The starting design was a 92-residue helical minibinder set against an SRPBCC family protein.

Target sequence: MQVAENFVTSAEPAIVWKVLADVERWHEWTPTVLEIKPLGNSGMVVGARYRVVQPRLRPAVYQVTECVPDRRFTWVQRFPGAAMVADHRITQREASTEVELSFSSSGLLGNIVGKVFSRLITNYVRTEARSLKHRCESGI

Starting binder sequence: GAAEEFFLFLLFFLDDDFDEDEFEEFLESFLEVVGDELQELEQLVERLEASGDKNSKELKKPKREYEIVVELEEESFAFFLQFKKNRKKKKQ

Modelled complex:
Amino acid sequence: MQVAENFVTSAEPAIVWKVLADVERWHEWTPTVLEIKPLGNSGMVVGARYRVVQPRLRPAVYQVTECVPDRRFTWVQRFPGAAMVADHRITQREASTEVELSFSSSGLLGNIVGKVFSRLITNYVRTEARSLKHRCESGI
Amino acid sequence: GAAEEFFLFLLFFLDDDFDEDEFEEFLESFLEVVGDELQELEQLVERLEASGDKNSKELKKPKREYEIVVELEEESFAFFLQFKKNRKKKKQ
């Protein structure tokens, strides 16, 4: 199962990245996050682990598996028979910046979880994308 | 087993905020998805057995997956029946 939301913004890639990569402050701009805390040294680097708390969901641990400053980061939650992947991509266009937020599930049990929670996941990804756009364009 | 542990993890995947109507609806949706997956795996195994060697390596993964989903259905259905029984008891 995979859900993706795209938006276009006049904000520069570096501005979008600054907002996205500062994961501990996501609770300030998206209602889909209550708290994100590092489980070790802070920073957006491969191998970094974060405890993510979202409404209606139990806390989850995501580990960063890819990080390219100003362009993308990916983090993964794993549990028996499943992997949940959240991807955040920033692409510079001629006069604007395109941003894609996506969430996918894999494995037998991950596919079941993805189907069961598809409405919630879609709503969260959509809300995060809209909230990110507003944050990047508000001049903060 | 692994399926039982996964189902218990999934039950605690949700925050305690859910009221009993929302949680019952979640359980019903979960059982529907599991039932659909089980049917798909049954059909896949039947097709593979009909088309080739019943002991082939090609059948190993689908048969293992089928066993996992059967256990998951059994655990979740038993939990659902107990949940409904407890709700009925509280309303009386």

All structures and outcomes here came from structure prediction and may not reflect real binding.

The binder's first helix laid Phe6, Phe9, Leu10 and Phe13 across a hydrophobic patch formed by the target's Phe79, Leu109, Val113 and Phe117. The end of that helix and the following loop met the target loop bearing Arg56 and Arg58. The second helix ran along the target's Ile112, Lys115, Val116 and Phe117, and the third touched target Leu108. Each design was compared with its parent, the best design up to that point.

The first design changed Phe6 to Gln, Phe13 to Leu and Phe18 to Trp, and its computed effect on binding was positive. Leu13 kept the backbone hydrogen bond to target Arg58 and the contact with Phe117, and also reached Val113. Trp18, whose ring can donate a hydrogen bond where Phe cannot, bonded to the backbone of target Arg56. Gln6 gave up the target's Phe79 and Val113 but kept Leu109. The three were carried forward together, their separate shares unknown.

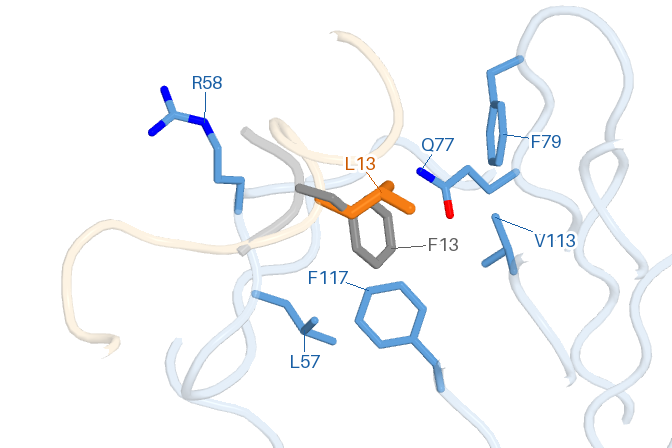
Phe13 to Leu near target Arg58, Val113 and Phe117, with the old side chain gray, the new one orange and target residues blue. Each close-up shows one of several predicted models, with close polar atoms joined by dashes; only those that persist from model to model count as bonds in the text.

With Leu10, Leu14 and Leu38 each changed to Ile, the binder was predicted to be superior, and it became the parent. Ile14, in the loop, stayed against target Phe117 and added a hydrogen bond from its backbone to Arg58, a plausible source of the gain. Ile10 kept target Val113 but lost Leu109, while position 38 remained off the interface.

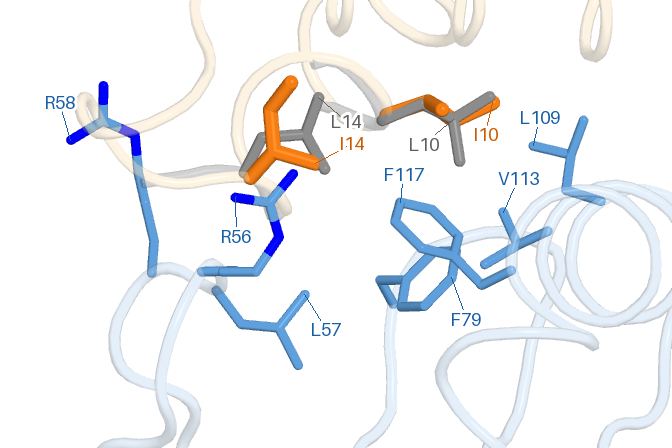
Leu14 to Ile and Leu10 to Ile, with target Arg58, Leu109, Val113 and Phe117.

With Asp17 changed to Ser, the binder appeared to bind more tightly in the model. The loop aspartate had only grazed target Arg56, whereas the serine hydrogen-bonded to it, suggesting that a small hydroxyl fitted better than a poorly placed charge. The binder also gained a bond from the Phe12 backbone to target Arg58 and a salt bridge from Glu40 to target Lys115. Ser17 was kept.

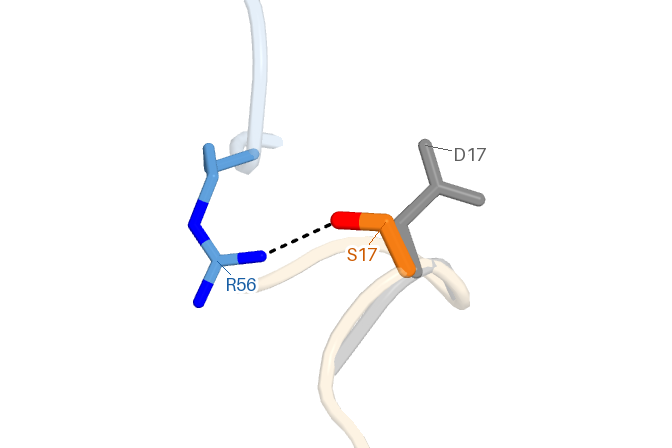
Asp17 to Ser beside target Arg56.

Changing Gly1 to Asn, Leu13 to Met and Lys88 to Arg left computed binding flat, so the parent stayed. Met13, another flexible, nonaromatic hydrophobe, reproduced leucine's contacts with the target's Arg58, Val113 and Phe117. The other two positions had no lasting hold on the target before or after.

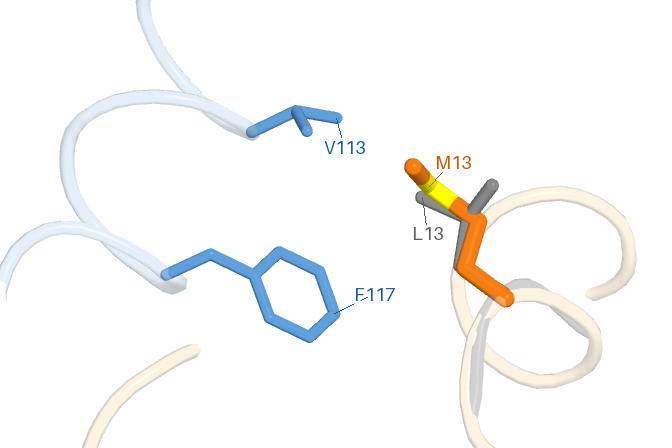
Leu13 to Met beside target Val113 and Phe117.

Substituting Phe9 to His, Phe26 to Val and Glu65 to Leu gave a binder predicted to be inferior, and it was set aside. In the second helix, the shorter Val26 kept target Phe117 but no longer reached Val116. Leu65 only brushed target Leu108, which the glutamate had rested against. His9 added the target's Pro80 and Leu109 to Phe79, but binder Leu13 lost target Phe117. Thinner coverage of the target helix may have been the cost.

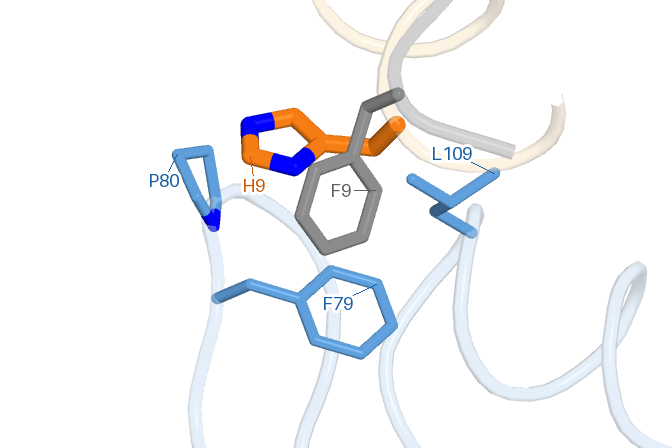
Phe9 to His among target Phe79, Pro80 and Leu109.

With Leu13 and Phe26 both changed to Tyr, modelled binding appeared weaker, and neither was kept. Both tyrosines retained the old contacts and Tyr13 added target Leu57, although binder Asp15 came away from target Arg58. The contacts did not clearly explain the decline; extra bulk or hydroxyls on a hydrophobic surface may have contributed.

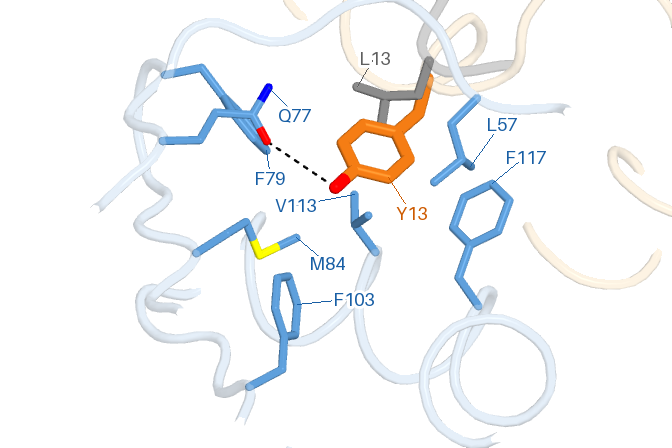
Leu13 to Tyr, with target Leu57, Phe79, Val113 and Phe117.

The computed effect of Gln43 to Lys was neutral, and the parent stood. This second-helix position lay clear of the target in both forms. The bridge from binder Glu40 to target Lys115 disappeared, so it was probably dispensable.

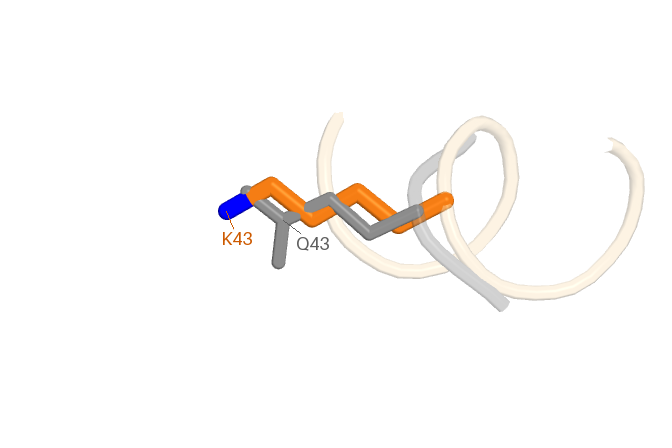
Gln43 to Lys, with no target residue near enough to draw.

With Glu37 changed to Thr and Ile68 to Val, the binder was predicted to be equivalent and did not replace the parent. Thr37 lost the salt bridge to target Lys115 and merely skimmed Leu108 and Ile112, while Val68 still met Leu108. This edge of the interface seemed tolerant of smaller side chains.

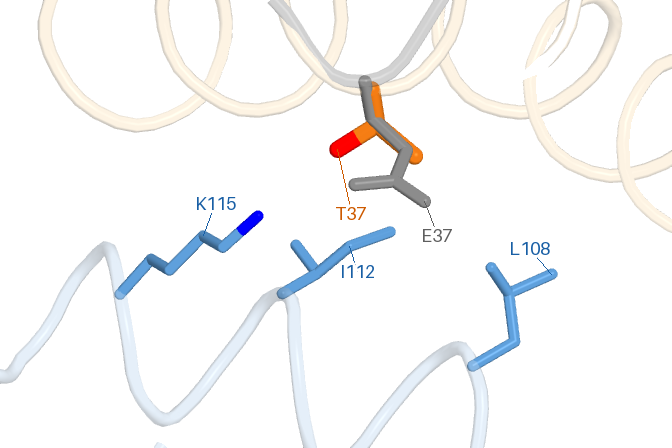
Glu37 to Thr near target Leu108, Ile112 and Lys115.

With Ser17 changed to Gln and Val33 to Leu, predicted binding fell sharply, and the design was dropped. In the parent, Ser17 had bonded to target Arg56 and Val33 had nestled among the target's Ile112, Lys115 and Val116. Either longer side chain might have crowded its site, but the model could not place this binder reliably, leaving no new contacts to read.

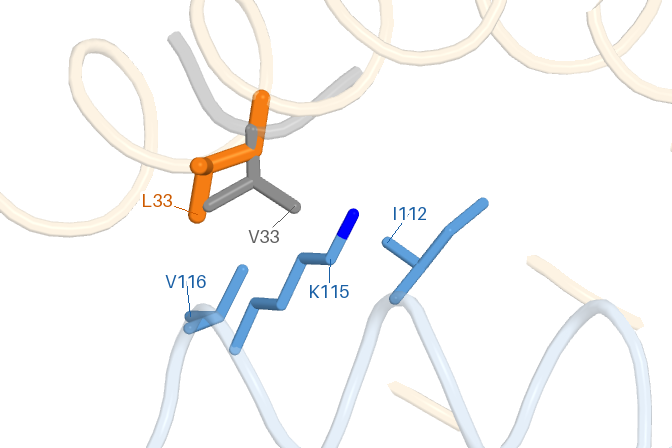
Val33 to Leu, with target Ile112, Lys115 and Val116.

Phe30 to Leu with Glu65 to Asp was computed to favor binding, and this design became the parent. Leu30 kept target Val116 and released Ile112, and Asp65 stayed against target Leu108. In the first helix, Phe9 gained the target's Met84 and Leu109 while Ile10 lost Val113. The smaller side chains may have let the helices settle differently, though neither was tested alone.

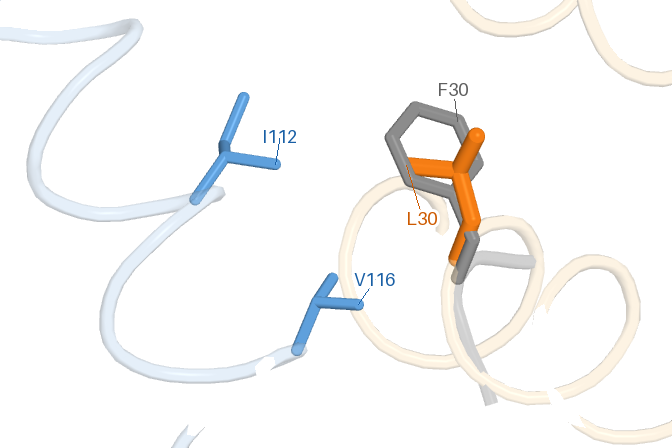
Phe30 to Leu beside target Ile112 and Val116.

Installing Glu22 to Ile, Val69 to Glu and Leu72 to Phe produced a binder predicted to be far inferior, which was not pursued. Ile22 forfeited the salt bridge to target Arg56, and Glu69 put a charge against hydrophobic target Leu108. Phe72 engaged the target's Leu109 and Ile112, where leucine had only grazed Ile112, but that added packing did not rescue the combination.

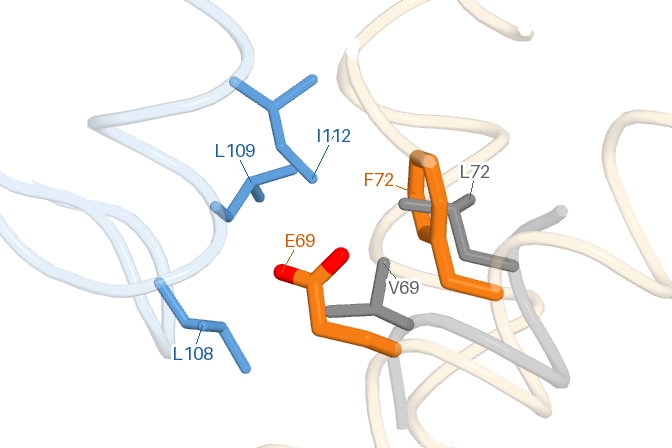
Val69 to Glu and Leu72 to Phe, with target Leu108, Leu109 and Ile112.

With Leu72 changed to Ile alone, the binder appeared to bind just as tightly in the model, and the parent was retained. Both isomers made only glancing contact with target Ile112 from the third helix.

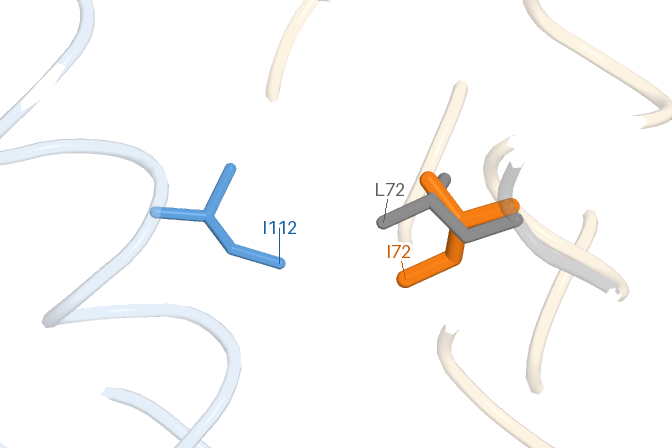
Leu72 to Ile near target Ile112.

The set of Leu13 to Thr, Phe26 to Ser and Glu37 to Gln was strongly negative for computed binding and was discarded. Thr13 kept the backbone bond to target Arg58 and the contact with Phe117 but lost Val113, and Ser26 scarcely reached the target's Val116 and Phe117. Gln37 lost the bridge to target Lys115, as Thr37 had without evident harm. That pointed to the small polar residues at 13 and 26, which left hydrophobic surface poorly covered.

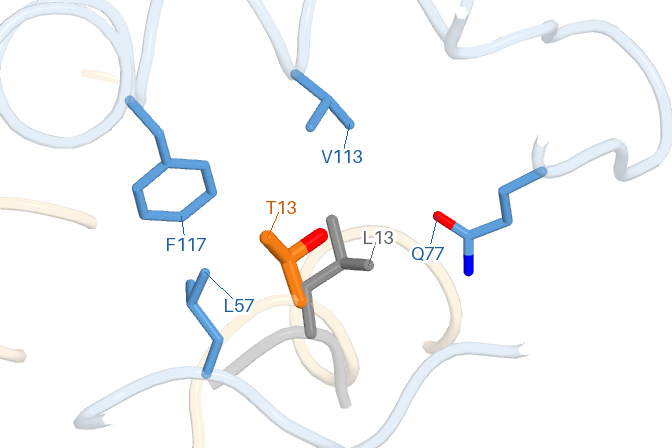
Leu13 to Thr, with target Leu57, Gln77, Val113 and Phe117.

With Ile14 changed to Gln, Leu30 to Ile and Ile68 to Met, the binder was expected to be much poorer, so the parent stayed. The pose shifted, and Gln14 held neither target Arg58 nor Phe117. Ile30 still met target Val116, Met68 moved from target Leu108 to Leu109, and binder Gln6 and Phe9 lost target Leu109. Removing a hydrophobic anchor at 14 was a plausible cause, though it was not isolated.

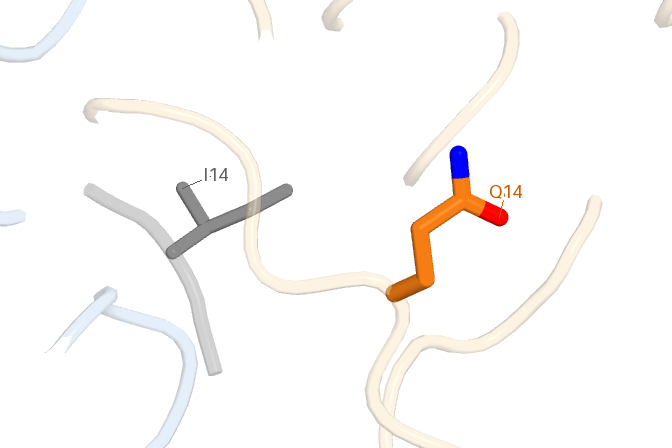
Ile14 to Gln, with the old binder laid onto the new pose and no target residue close enough to draw.

With Phe9 changed to Glu, modelled binding appeared about as tight, and the parent was unchanged. Glu9 kept target Phe79 but lost Met84 and Leu109, while binder Leu13 picked up target Phe79 and binder Trp18 reached target Phe117. The ring at 9 therefore seemed unnecessary, perhaps because other residues compensated.

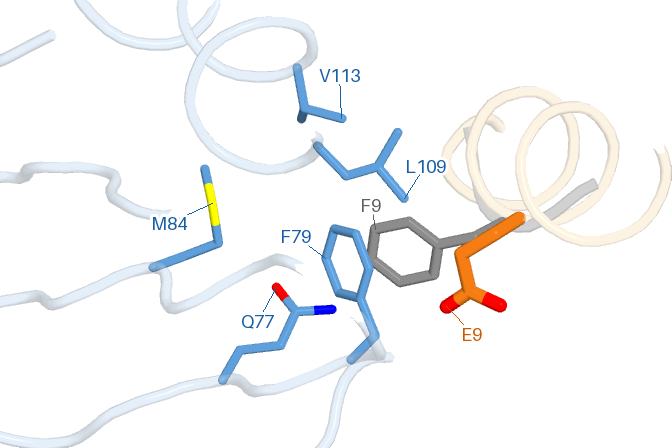
Phe9 to Glu near target Phe79, Met84 and Leu109.

Phe9 to Ile, Leu13 to Met and Phe23 to Met together made no clear difference to computed binding and were not adopted. Ile9 kept target Phe79 and traded Met84 and Leu109 for Pro80. Met13 again preserved leucine's contacts, this time adding target Phe79, and position 23 stayed away from the target.

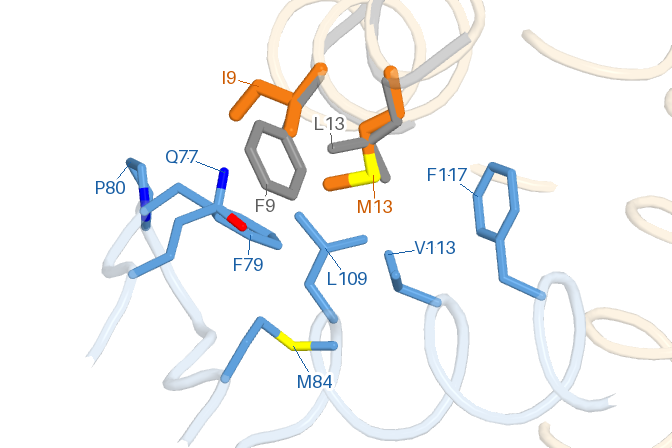
Leu13 to Met and Phe9 to Ile, with target Phe79, Pro80, Val113 and Phe117.

With Phe9 changed to Trp, Leu13 to Phe and Glu22 to His, the binder was predicted to be inferior and was not kept. Trp9 traded target Met84 for Ala82 and Val113, and Phe13 reached target Leu57, as Tyr13 had. His22 only brushed target Arg56, without the salt bridge. Either that loss or crowding by the larger rings could have been responsible.

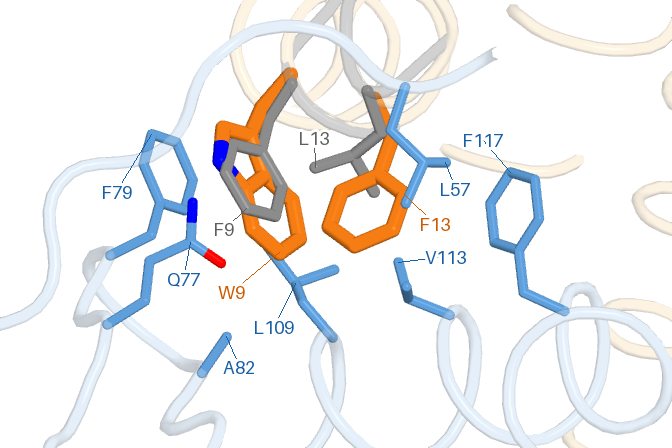
Leu13 to Phe and Phe9 to Trp, with target Leu57, Phe79, Ala82, Val113 and Phe117.

The best design overall was the one that introduced Leu30 and Asp65, on top of Gln6, Ile10, Leu13, Ile14, Ser17, Trp18 and Ile38. It was predicted to bind far better than the starting design, with a confidently modelled interface.

Final binder sequence: GAAEEQFLFILFLIDDSWDEDEFEEFLESLLEVVGDEIQELEQLVERLEASGDKNSKELKKPKRDYEIVVELEEESFAFFLQFKKNRKKKKQ

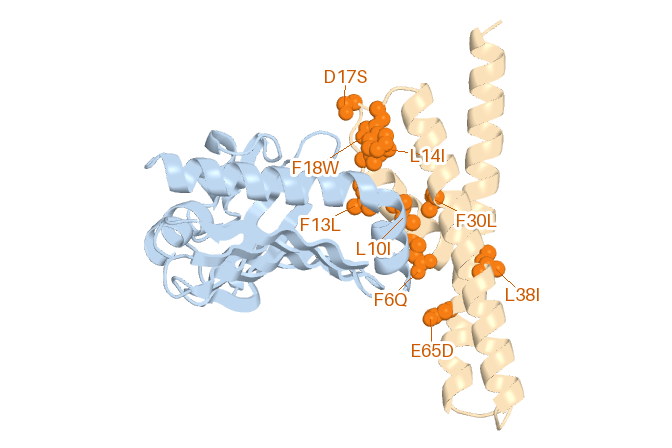
The final complex, with the target pale blue, the binder pale orange and side chains that differ from the start as orange spheres.

The predictions favored hydrophobic coverage of the target's Val113, Val116 and Phe117, using Leu or Met at binder position 13, Ile at 14, Phe at 26 and Leu at 30, with a compact Val at 33. At the target's Arg56 and Arg58, they favored backbone hydrogen bonds from binder residues 12 to 15, Trp at 18 and an acid at 22. Ser at 17 helped when substituted alone, although its bond to target Arg56 was not a steady feature of the final model. Binder positions 9 and 37 and the salt bridges to target Lys115 appeared more forgiving.

The predictions argued against aromatic rings at binder position 13, small or polar residues at 26, polar residues at 13 or 14, loss of the acid at 22, a charge at 69 and longer side chains at 17 or 33. Each of these came with other substitutions, so they remained cautions rather than isolated effects.